The binder covers a patch of the target where strands bearing largely hydrophobic side chains meet a helix and several loops, with charged residues along the edge. The target is a DUF1805 domain-containing protein from an unclassified Candidatus Omnitrophota bacterium, and the binder is a nanobody. Every structure and outcome here is a computational prediction, with no assay behind it.

The target sequence is: MVLEHKMLKVGSKTVEAICFKIGAKNLIAIRGRRGYVMCGYLDIKTADKFNEAAVIVSGVSTISGMIKGRVFNLSSEAKKLGIYKNQPIRDVLKIIA

The starting nanobody, numbered sequentially rather than by an antibody scheme, is: QVQLVESGGGLAKPGGSLRLSCVATGTIYIIISRGWYRQAPGKDRELVAEIFFNGITNYADSVKGRFTISRDDAKNAVYLQMSDLKSEDTAVYYCNILRLFLSRRIMKLYLYWGQGTRVTVSS

A model of the two together, with the target as the first chain:
Amino acid sequence: MVLEHKMLKVGSKTVEAICFKIGAKNLIAIRGRRGYVMCGYLDIKTADKFNEAAVIVSGVSTISGMIKGRVFNLSSEAKKLGIYKNQPIRDVLKIIA
Amino acid sequence: QVQLVESGGGLAKPGGSLRLSCVATGTIYIIISRGWYRQAPGKDRELVAEIFFNGITNYADSVKGRFTISRDDAKNAVYLQMSDLKSEDTAVYYCNILRLFLSRRIMKLYLYWGQGTRVTVSS
């Protein structure tokens, strides 16, 4: 079930966020023009195969929680954008917006 | 592009069993849910069973204890094992997939339906 689907401001740009709730667990993603952040169901190997700048955050249950989180893992294309493990997601959003 | 191919429908007697299969073709990266719906003549389409990305299942009250949804991710397949069939289970059964397509260019939900497979339960 979709709980939220909204645009979020990042300076003068926006990112697109979605949250699905299934029982006690959520699927959360935030997409920017240059890449995306997703909760832990994403396989980084798949993102590398398709040359996507993908960032994983673990242990989050809301869009707000994801924004307050830190990079758990990332694809090669995300590294090329200057993204790194344990970086605050707020900074990642500025990069991908 | 995703296409769903259903099979396993047919005629059964009350108390009998059938197993429906639905195989998806094409590349699917993120599946939110897979489900089975049914539509009897003169009735609205109704949820029968669904299974979500996290393994949680949901069943219509009328089929609890009799039907079981399962999936095989390697085969891109979802199944409905139907047991203790009743005449009121007579319907066209449709599988569906709710998918999140996610890339840097787009984030969009897609809902795909099969053509349906008829299940008839009668003496």
């Amino acid at each position: 079930m979709v709980l939220e689907h909204k645009m979020l401001k990042v300076g003068s740009k926006t990112v697109e966020a979605i949250c699905f709730k299934i029982g006690a667990k959520n699927l959360i993603a935030i997409r920017g023009r240059r890449g995306y952040v997703m909760c832990g169901y994403l396989d980084i190997k798949t993102a590398d195969k398709f040359n996507e700048a993908a960032v994983i955050v673990s242990g989050v249950s809301t869009i707000s929680g994801m924004i307050k989180g830190r990079v758990f893992n990332l694809s090669s294309e995300a590294k090329k954008l200057g993204i790194y493990k344990n970086q605050p997601i707020r900074d990642v959003l500025k990069i991908i917006a | 592009q995703v296409q769903l191919v259903e099979s396993g429908g047919g005629l059964a007697k009350p108390g009998g069993s059938l197993r429906l299969s639905c195989v998806a073709t094409g590349t699917i990266y993120i599946i939110i849910s897979r489900g089975w719906y049914r539509q009897a003549p003169g009735k609205d389409r109704e949820l029968v069973a669904e299974i979500f990305f996290n393994g949680i299942t949901n069943y219509a009250d009328s089929v609890k204890g009799r039907f079981t949804i399962s999936r095989d991710d390697a085969k891109n397949a979802v199944y409905l094992q139907m047991s203790d069939l009743k005449s009121e289970d007579t319907a066209v059964y449709y599988c569906n997939i709710l998918r999140l397509f996610l890339s840097r260019r787009i984030m969009k939900l897609y809902l795909y339906w099969g053509q349906g497979t008829r299940v008839t339960v009668s003496s």

Each step makes substitutions in the best design so far and is compared with it.

In the binder's CDR3, Arg104 forms a salt bridge with target Glu52, makes backbone hydrogen bonds to Arg31 and Glu52, and rests against Arg34. Binder Leu109 lies on target Ile18 and Phe20. What does Arg104Trp + Leu109Met do to predicted binding? It weakens it. Tryptophan keeps only the bond to Arg31, and methionine only the Phe20 contact. Either loss could be responsible, and a new contact between binder Thr27 and target Phe50 does not compensate.

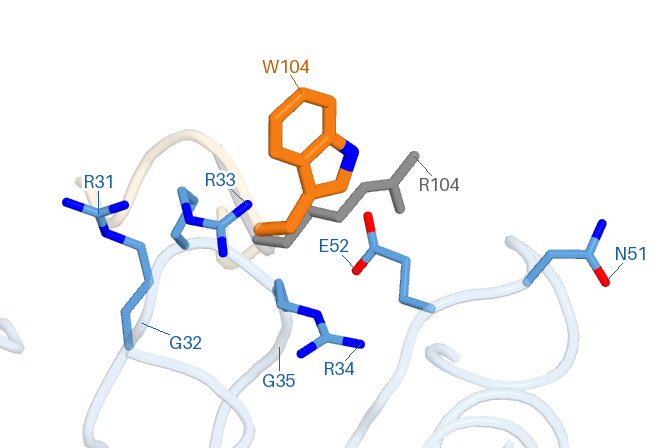
Arg104Trp near target Arg31, Arg34 and Glu52, with the old side chain gray, the new one orange and target residues blue. Dashes in these pictures mark polar contacts in a single prediction; the text follows the consensus of the predictions, so the two can differ.

Tyr29, in the binder's CDR1, leans on Thr46 and Phe50 of the target's helix. Say we introduce Tyr29Lys: gain, loss or no real change in predicted binding? No real change. Lysine keeps Thr46, leaves Phe50 and pairs with target Glu52, which binder Arg104 releases. One salt bridge seems simply to replace another.

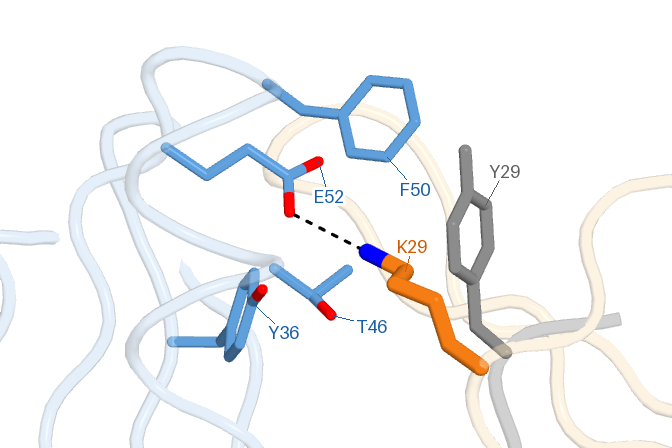
Tyr29Lys with target Tyr36, Thr46, Phe50 and Glu52.

Binder Arg105 makes a backbone hydrogen bond to target Arg31, which binder Ile106 just brushes. With Arg105Asn + Ile106Pro, is the modelled complex more or less stable? Less stable. Asparagine still bonds to Arg31 and proline grazes target Glu16, but binder Arg104 loses target Arg34 and Glu52. Proline's constrained backbone may reshape the loop, at a cost that new CDR1 contacts do not repay.

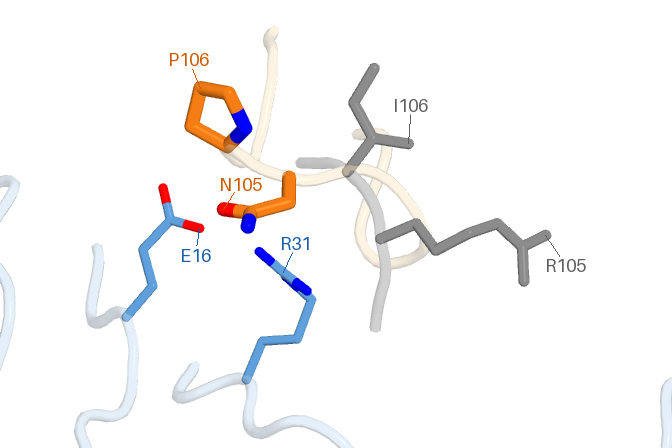
Arg105Asn + Ile106Pro near target Glu16 and Arg31, with the old binder laid onto the new pose.

Binder Leu102 sits against target Tyr36. True or false: Leu102Phe is predicted to favor binding? False; it strongly disfavors it. No reliable pose emerges, so we can only infer that a rigid ring fits poorly where leucine sits.

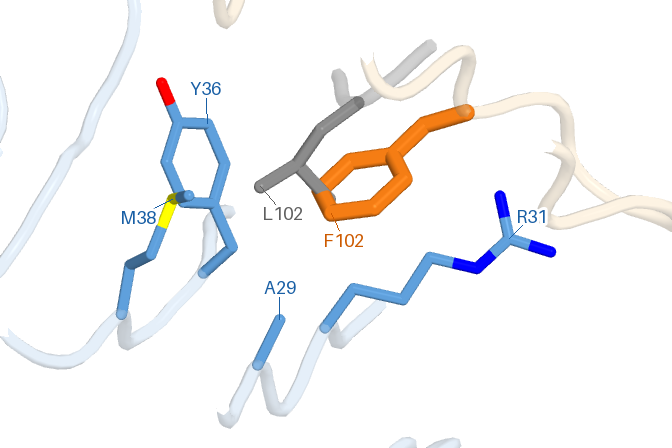
Leu102Phe among target Ala29, Arg31, Tyr36 and Met38.

Binder Tyr29 touches target Thr46 and Phe50, and binder Ile30 touches target Met38. How does Tyr29Met + Ile30Trp affect predicted binding? It is essentially unchanged. Methionine keeps both helix contacts, while tryptophan spreads across target Tyr36, Met38, Leu42, Asp43, Thr46 and Ala47. There is apparently room here, but broader contact need not bring an advantage.

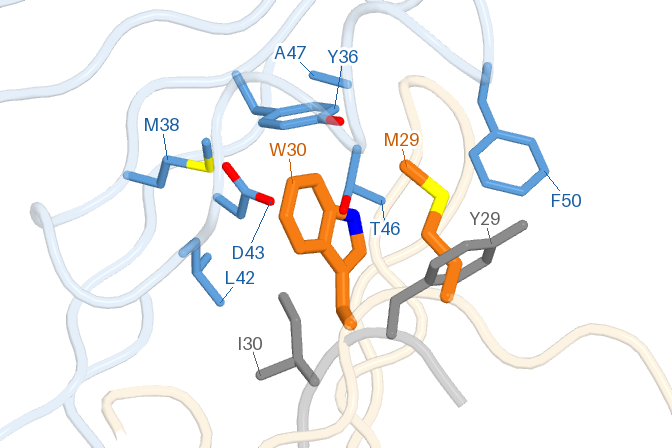
Tyr29Met + Ile30Trp with target Tyr36, Met38, Leu42, Thr46 and Phe50.

Binder Ser103 lightly touches target Arg31, Tyr36 and Glu52. Is Ser103Ile a predicted gain, a loss or neither? A large loss, with no dependable pose. A branched hydrophobic side chain probably crowds this polar spot, so light contact need not mean spare room.

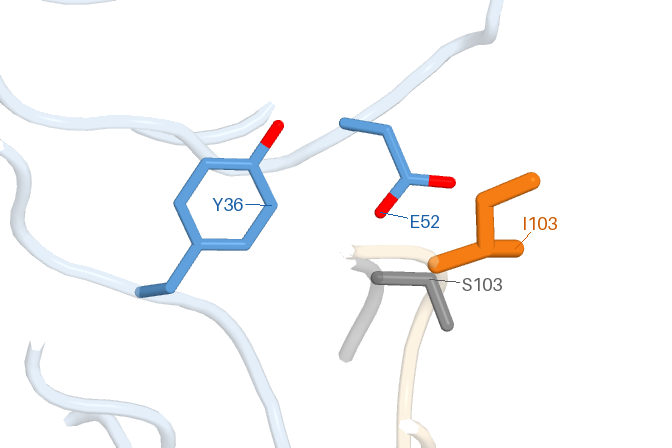
Ser103Ile beside target Tyr36 and Glu52.

Asn54, in the binder's CDR2, grazes target Lys25 and Tyr41, and binder Leu100 grazes target Leu27. Would Asn54Ser + Leu100Arg make the modelled complex more or less stable? Far less stable, and the binder cannot be placed with confidence. A long, charged side chain may suit the hydrophobic strands poorly, though the serine could also contribute.

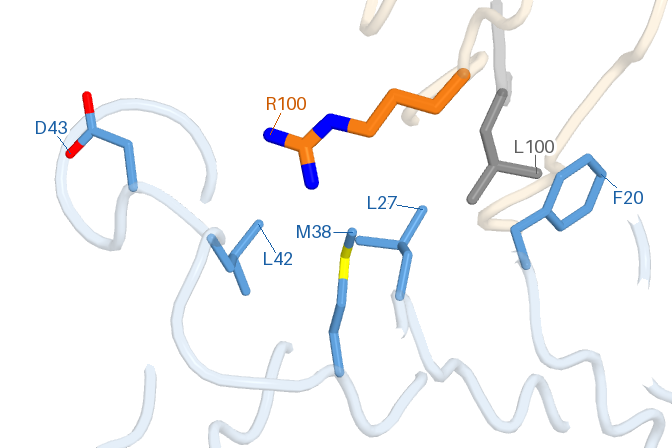
Leu100Arg near target Phe20, Leu27 and Met38.

Binder Ile56 has no steady contact with the target, and binder Ile106 only skims target Arg31. True or false: Ile56Thr + Ile106His should favor binding in the model? False; binding is about the same. Threonine stays clear and histidine skims Arg31 in turn, suggesting that both positions are peripheral.

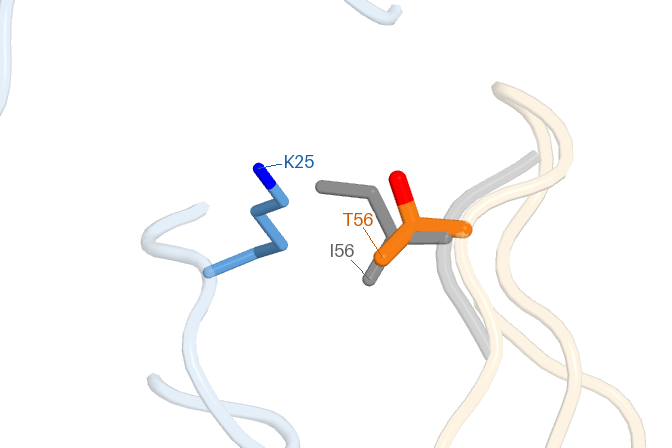
Ile56Thr near target Lys25, with the old binder laid onto the new pose.

Binder Tyr29 rests on target Thr46 and Phe50, and binder Phe52 on target Ile22. What follows for predicted binding from Tyr29Phe + Phe52Asp? It becomes weaker. The new phenylalanine keeps the helix contacts and adds target Leu42. Aspartate still meets Ile22 and bonds to the backbone of target Gly23, but trading a ring for a charge beside a hydrophobic residue is the likelier cost.

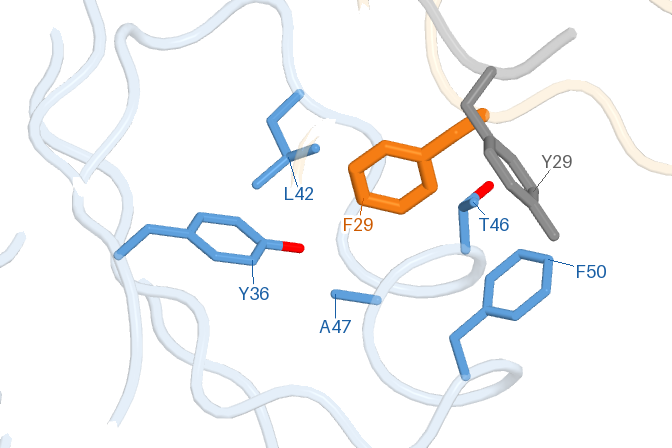
Tyr29Phe with target Leu42, Thr46 and Phe50.

Binder Leu100 lies at the edge of target Leu27, and binder Arg105 has its backbone bond to target Arg31. Suppose we make Leu100Phe + Arg105Gly: predicted gain, loss or no real change? A large loss, leaving no trustworthy pose. The ring may be too bulky, or glycine may loosen the loop; this step cannot separate them.

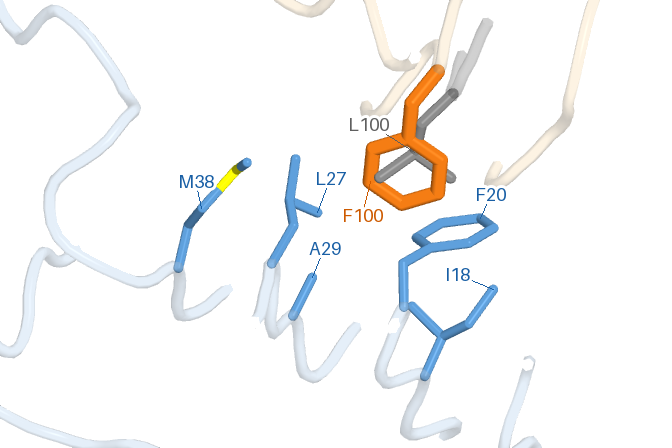
Leu100Phe among target Ile18, Phe20, Leu27, Ala29 and Met38.

Binder Ile56 makes no lasting contact with the target. Would Ile56Val raise or lower the complex's predicted stability? It is about equally stable. Valine also stays clear, so the missing carbon presumably matters little.

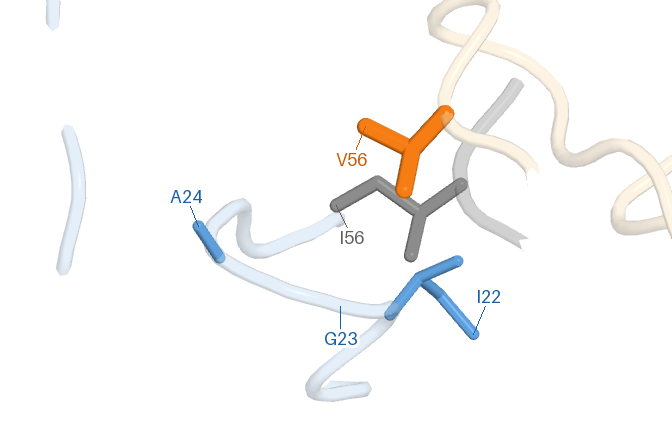
Ile56Val near target Ile22, Gly23 and Ala24.

Binder Ile56 stands apart from the target, while binder Leu109 covers target Ile18 and Phe20. True or false: Ile56Leu + Leu109Phe is expected to favor binding? False; binding is little affected. Leucine just reaches target Ile22 and Gly23, and phenylalanine keeps the old partners. CDR1 also gains contacts, including a hydrogen bond from Tyr29 to target Tyr36, without apparent benefit.

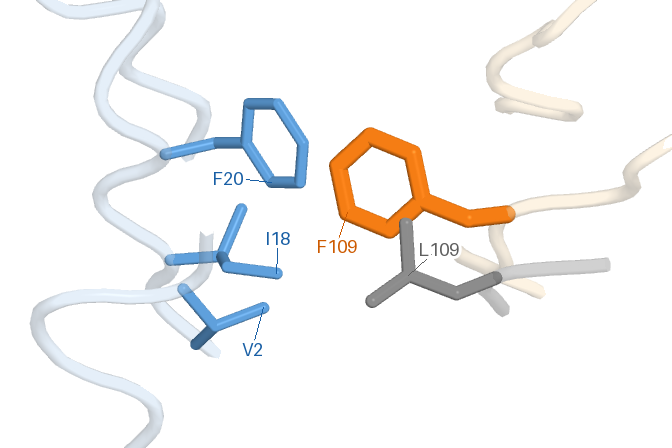
Leu109Phe with target Val2, Ile18 and Phe20.

Binder Arg105 bonds through the backbone to target Arg31. What consequence does Arg105Ser have for predicted binding? It becomes stronger, and this is now the best design so far. Serine only brushes Arg31, so the contacts do not explain the gain. Removing a positive charge near the target's arginine may help, although asparagine and glycine also remove it and fared worse, each alongside another substitution.

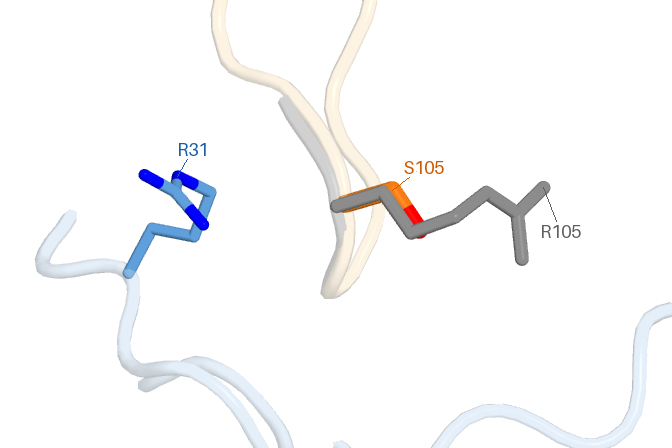
Arg105Ser beside target Arg31.

With Ser105 carried forward, binder Phe52 lies on target Ile22, and binder Ser103 skims target Arg31, Tyr36 and Glu52. Does Phe52Val + Ser103Gln bring a predicted gain, a loss or neither? A large loss, with no convincing pose. Either could be responsible, as the result fits both a need for the ring at 52 and a lack of room at 103.

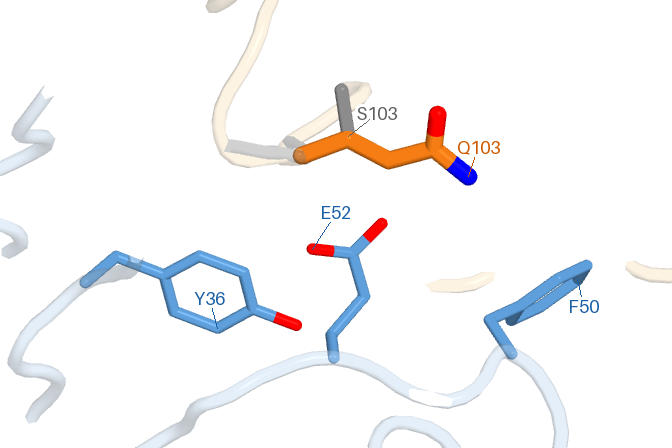
Ser103Gln near target Tyr36, Phe50 and Glu52.

Binder Tyr29 meets target Thr46 and Phe50. Binder Arg104 engages target Arg31, Arg34 and Glu52, and now the backbone of Asn51 too. With Tyr29Phe + Arg104Asp, is the modelled complex more or less stable? About equally stable. Phenylalanine settles on target Leu42, Thr46 and Ala47, and aspartate keeps Arg31 and Arg34 but loses Asn51 and Glu52. Its charge may suit the nearby arginines, or new contacts, including binder Thr27 with target Phe50, may compensate.

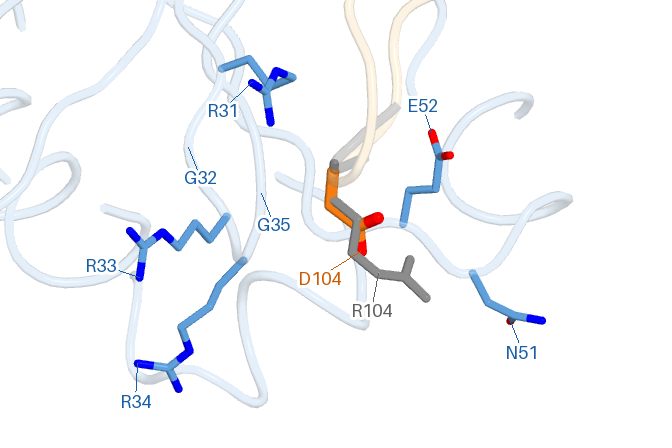
Arg104Asp with target Arg31, Arg34, Asn51 and Glu52.

Binder Asn54 now bonds to the backbone of target Ile22, while binder Arg104 holds target Arg31, Arg34, Asn51 and Glu52. True or false: Asn54Glu + Arg104Ala favors binding in the model? False; it disfavors it. Glutamate loses the bond and merely grazes target Lys25, and alanine keeps only the backbone bond to Arg31. Like tryptophan, and unlike aspartate, alanine gives up Arg34, which may matter, though the blame cannot be divided.

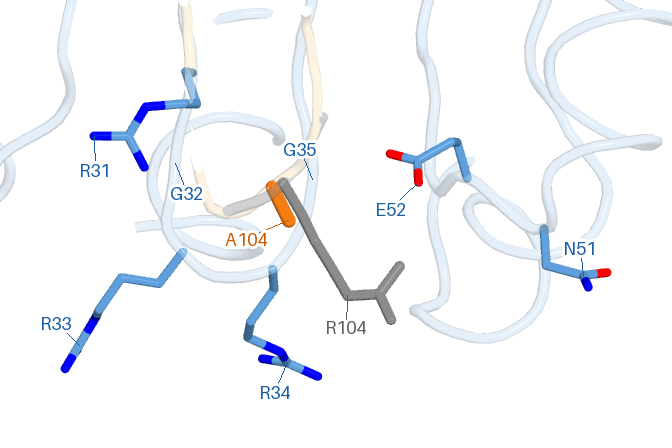
Arg104Ala with target Arg31, Arg34, Asn51 and Glu52.

Binder Ile32 touches target Phe20 and Leu27, and binder Leu109 now touches only Phe20. What does Ile32Val + Leu109Glu do to predicted binding? It strengthens it, and both substitutions are carried forward. Each new residue contacts Phe20, binder Leu100 joins them there, and binder Thr27 reaches target Phe50. The smaller valine may let the loops settle closer, but neither substitution is tested alone.

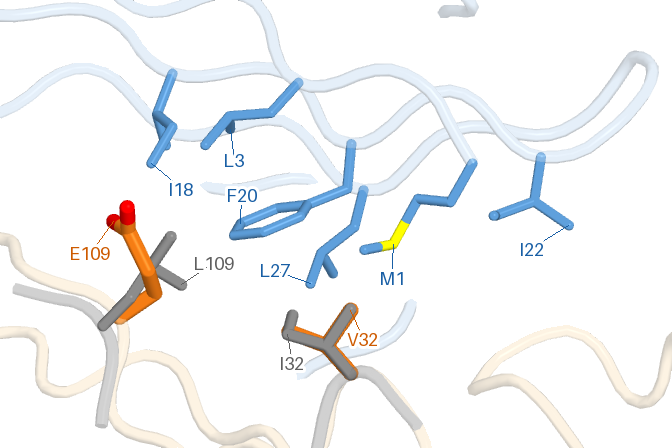
Ile32Val + Leu109Glu with target Ile18, Phe20, Ile22 and Leu27.

In this design, binder Tyr29 rests on target Thr46, and binder Ile30 on target Leu27. Say we introduce Tyr29Arg + Ile30Val: predicted gain, loss or no real change? A large loss, with no reliable pose. Since lysine was tolerated at 29, charge alone is an unlikely cause. Lost hydrophobic bulk at 30 is plausible but unproven.

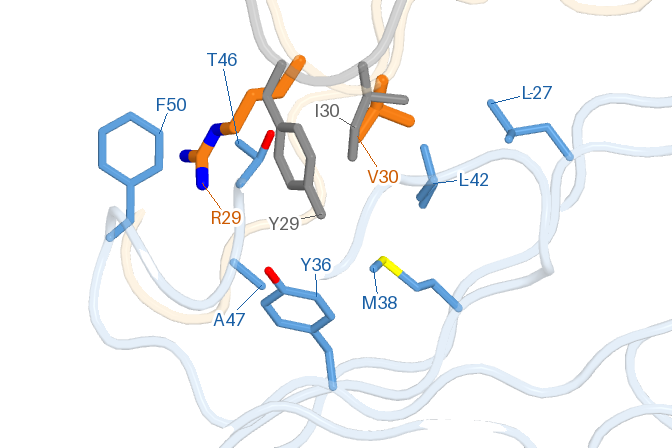
Tyr29Arg + Ile30Val near target Leu27, Met38, Thr46 and Phe50, with the variant laid onto the earlier design's pose.

The best design overall carries Ile32Val + Arg105Ser + Leu109Glu. It is predicted to bind far better than the start, with moderate confidence in its interface. Its sequence is: QVQLVESGGGLAKPGGSLRLSCVATGTIYIIVSRGWYRQAPGKDRELVAEIFFNGITNYADSVKGRFTISRDDAKNAVYLQMSDLKSEDTAVYYCNILRLFLSRSIMKEYLYWGQGTRVTVSS

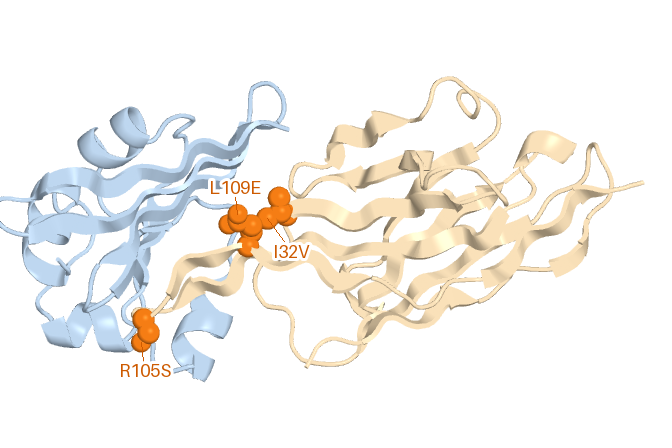
The final complex, with the target pale blue, the binder pale orange and side chains that differ from the start as orange spheres.

So what does this target want? The predictions favor hydrophobic cover for its strands: binder Phe52 and Phe53 on target Ile22, Ile30 on target Leu27, Val32 and Leu100 on target Phe20, Leu102 on target Tyr36, and Met107 across target Ile18 and Ala29. Phe53 and Met107 were never varied, so their role rests on contacts alone. At the edges, the predictions favor binder Asn54 bonding to the target's backbone, serines at 103 and 105, and a residue at 104 that reaches target Arg34 while keeping the backbone bond to Arg31. The salt bridge from that position appears replaceable.

Binder positions 29, 56 and 109 accept varied side chains, with glutamate at 109 favored together with Val32. The predictions argue most directly against a ring at 102 and a bulky hydrophobic residue at 103. Less certainly, because these came in pairs, they argue against larger residues at 100, a smaller one at 30, proline at 106, and giving up Phe52 or Asn54.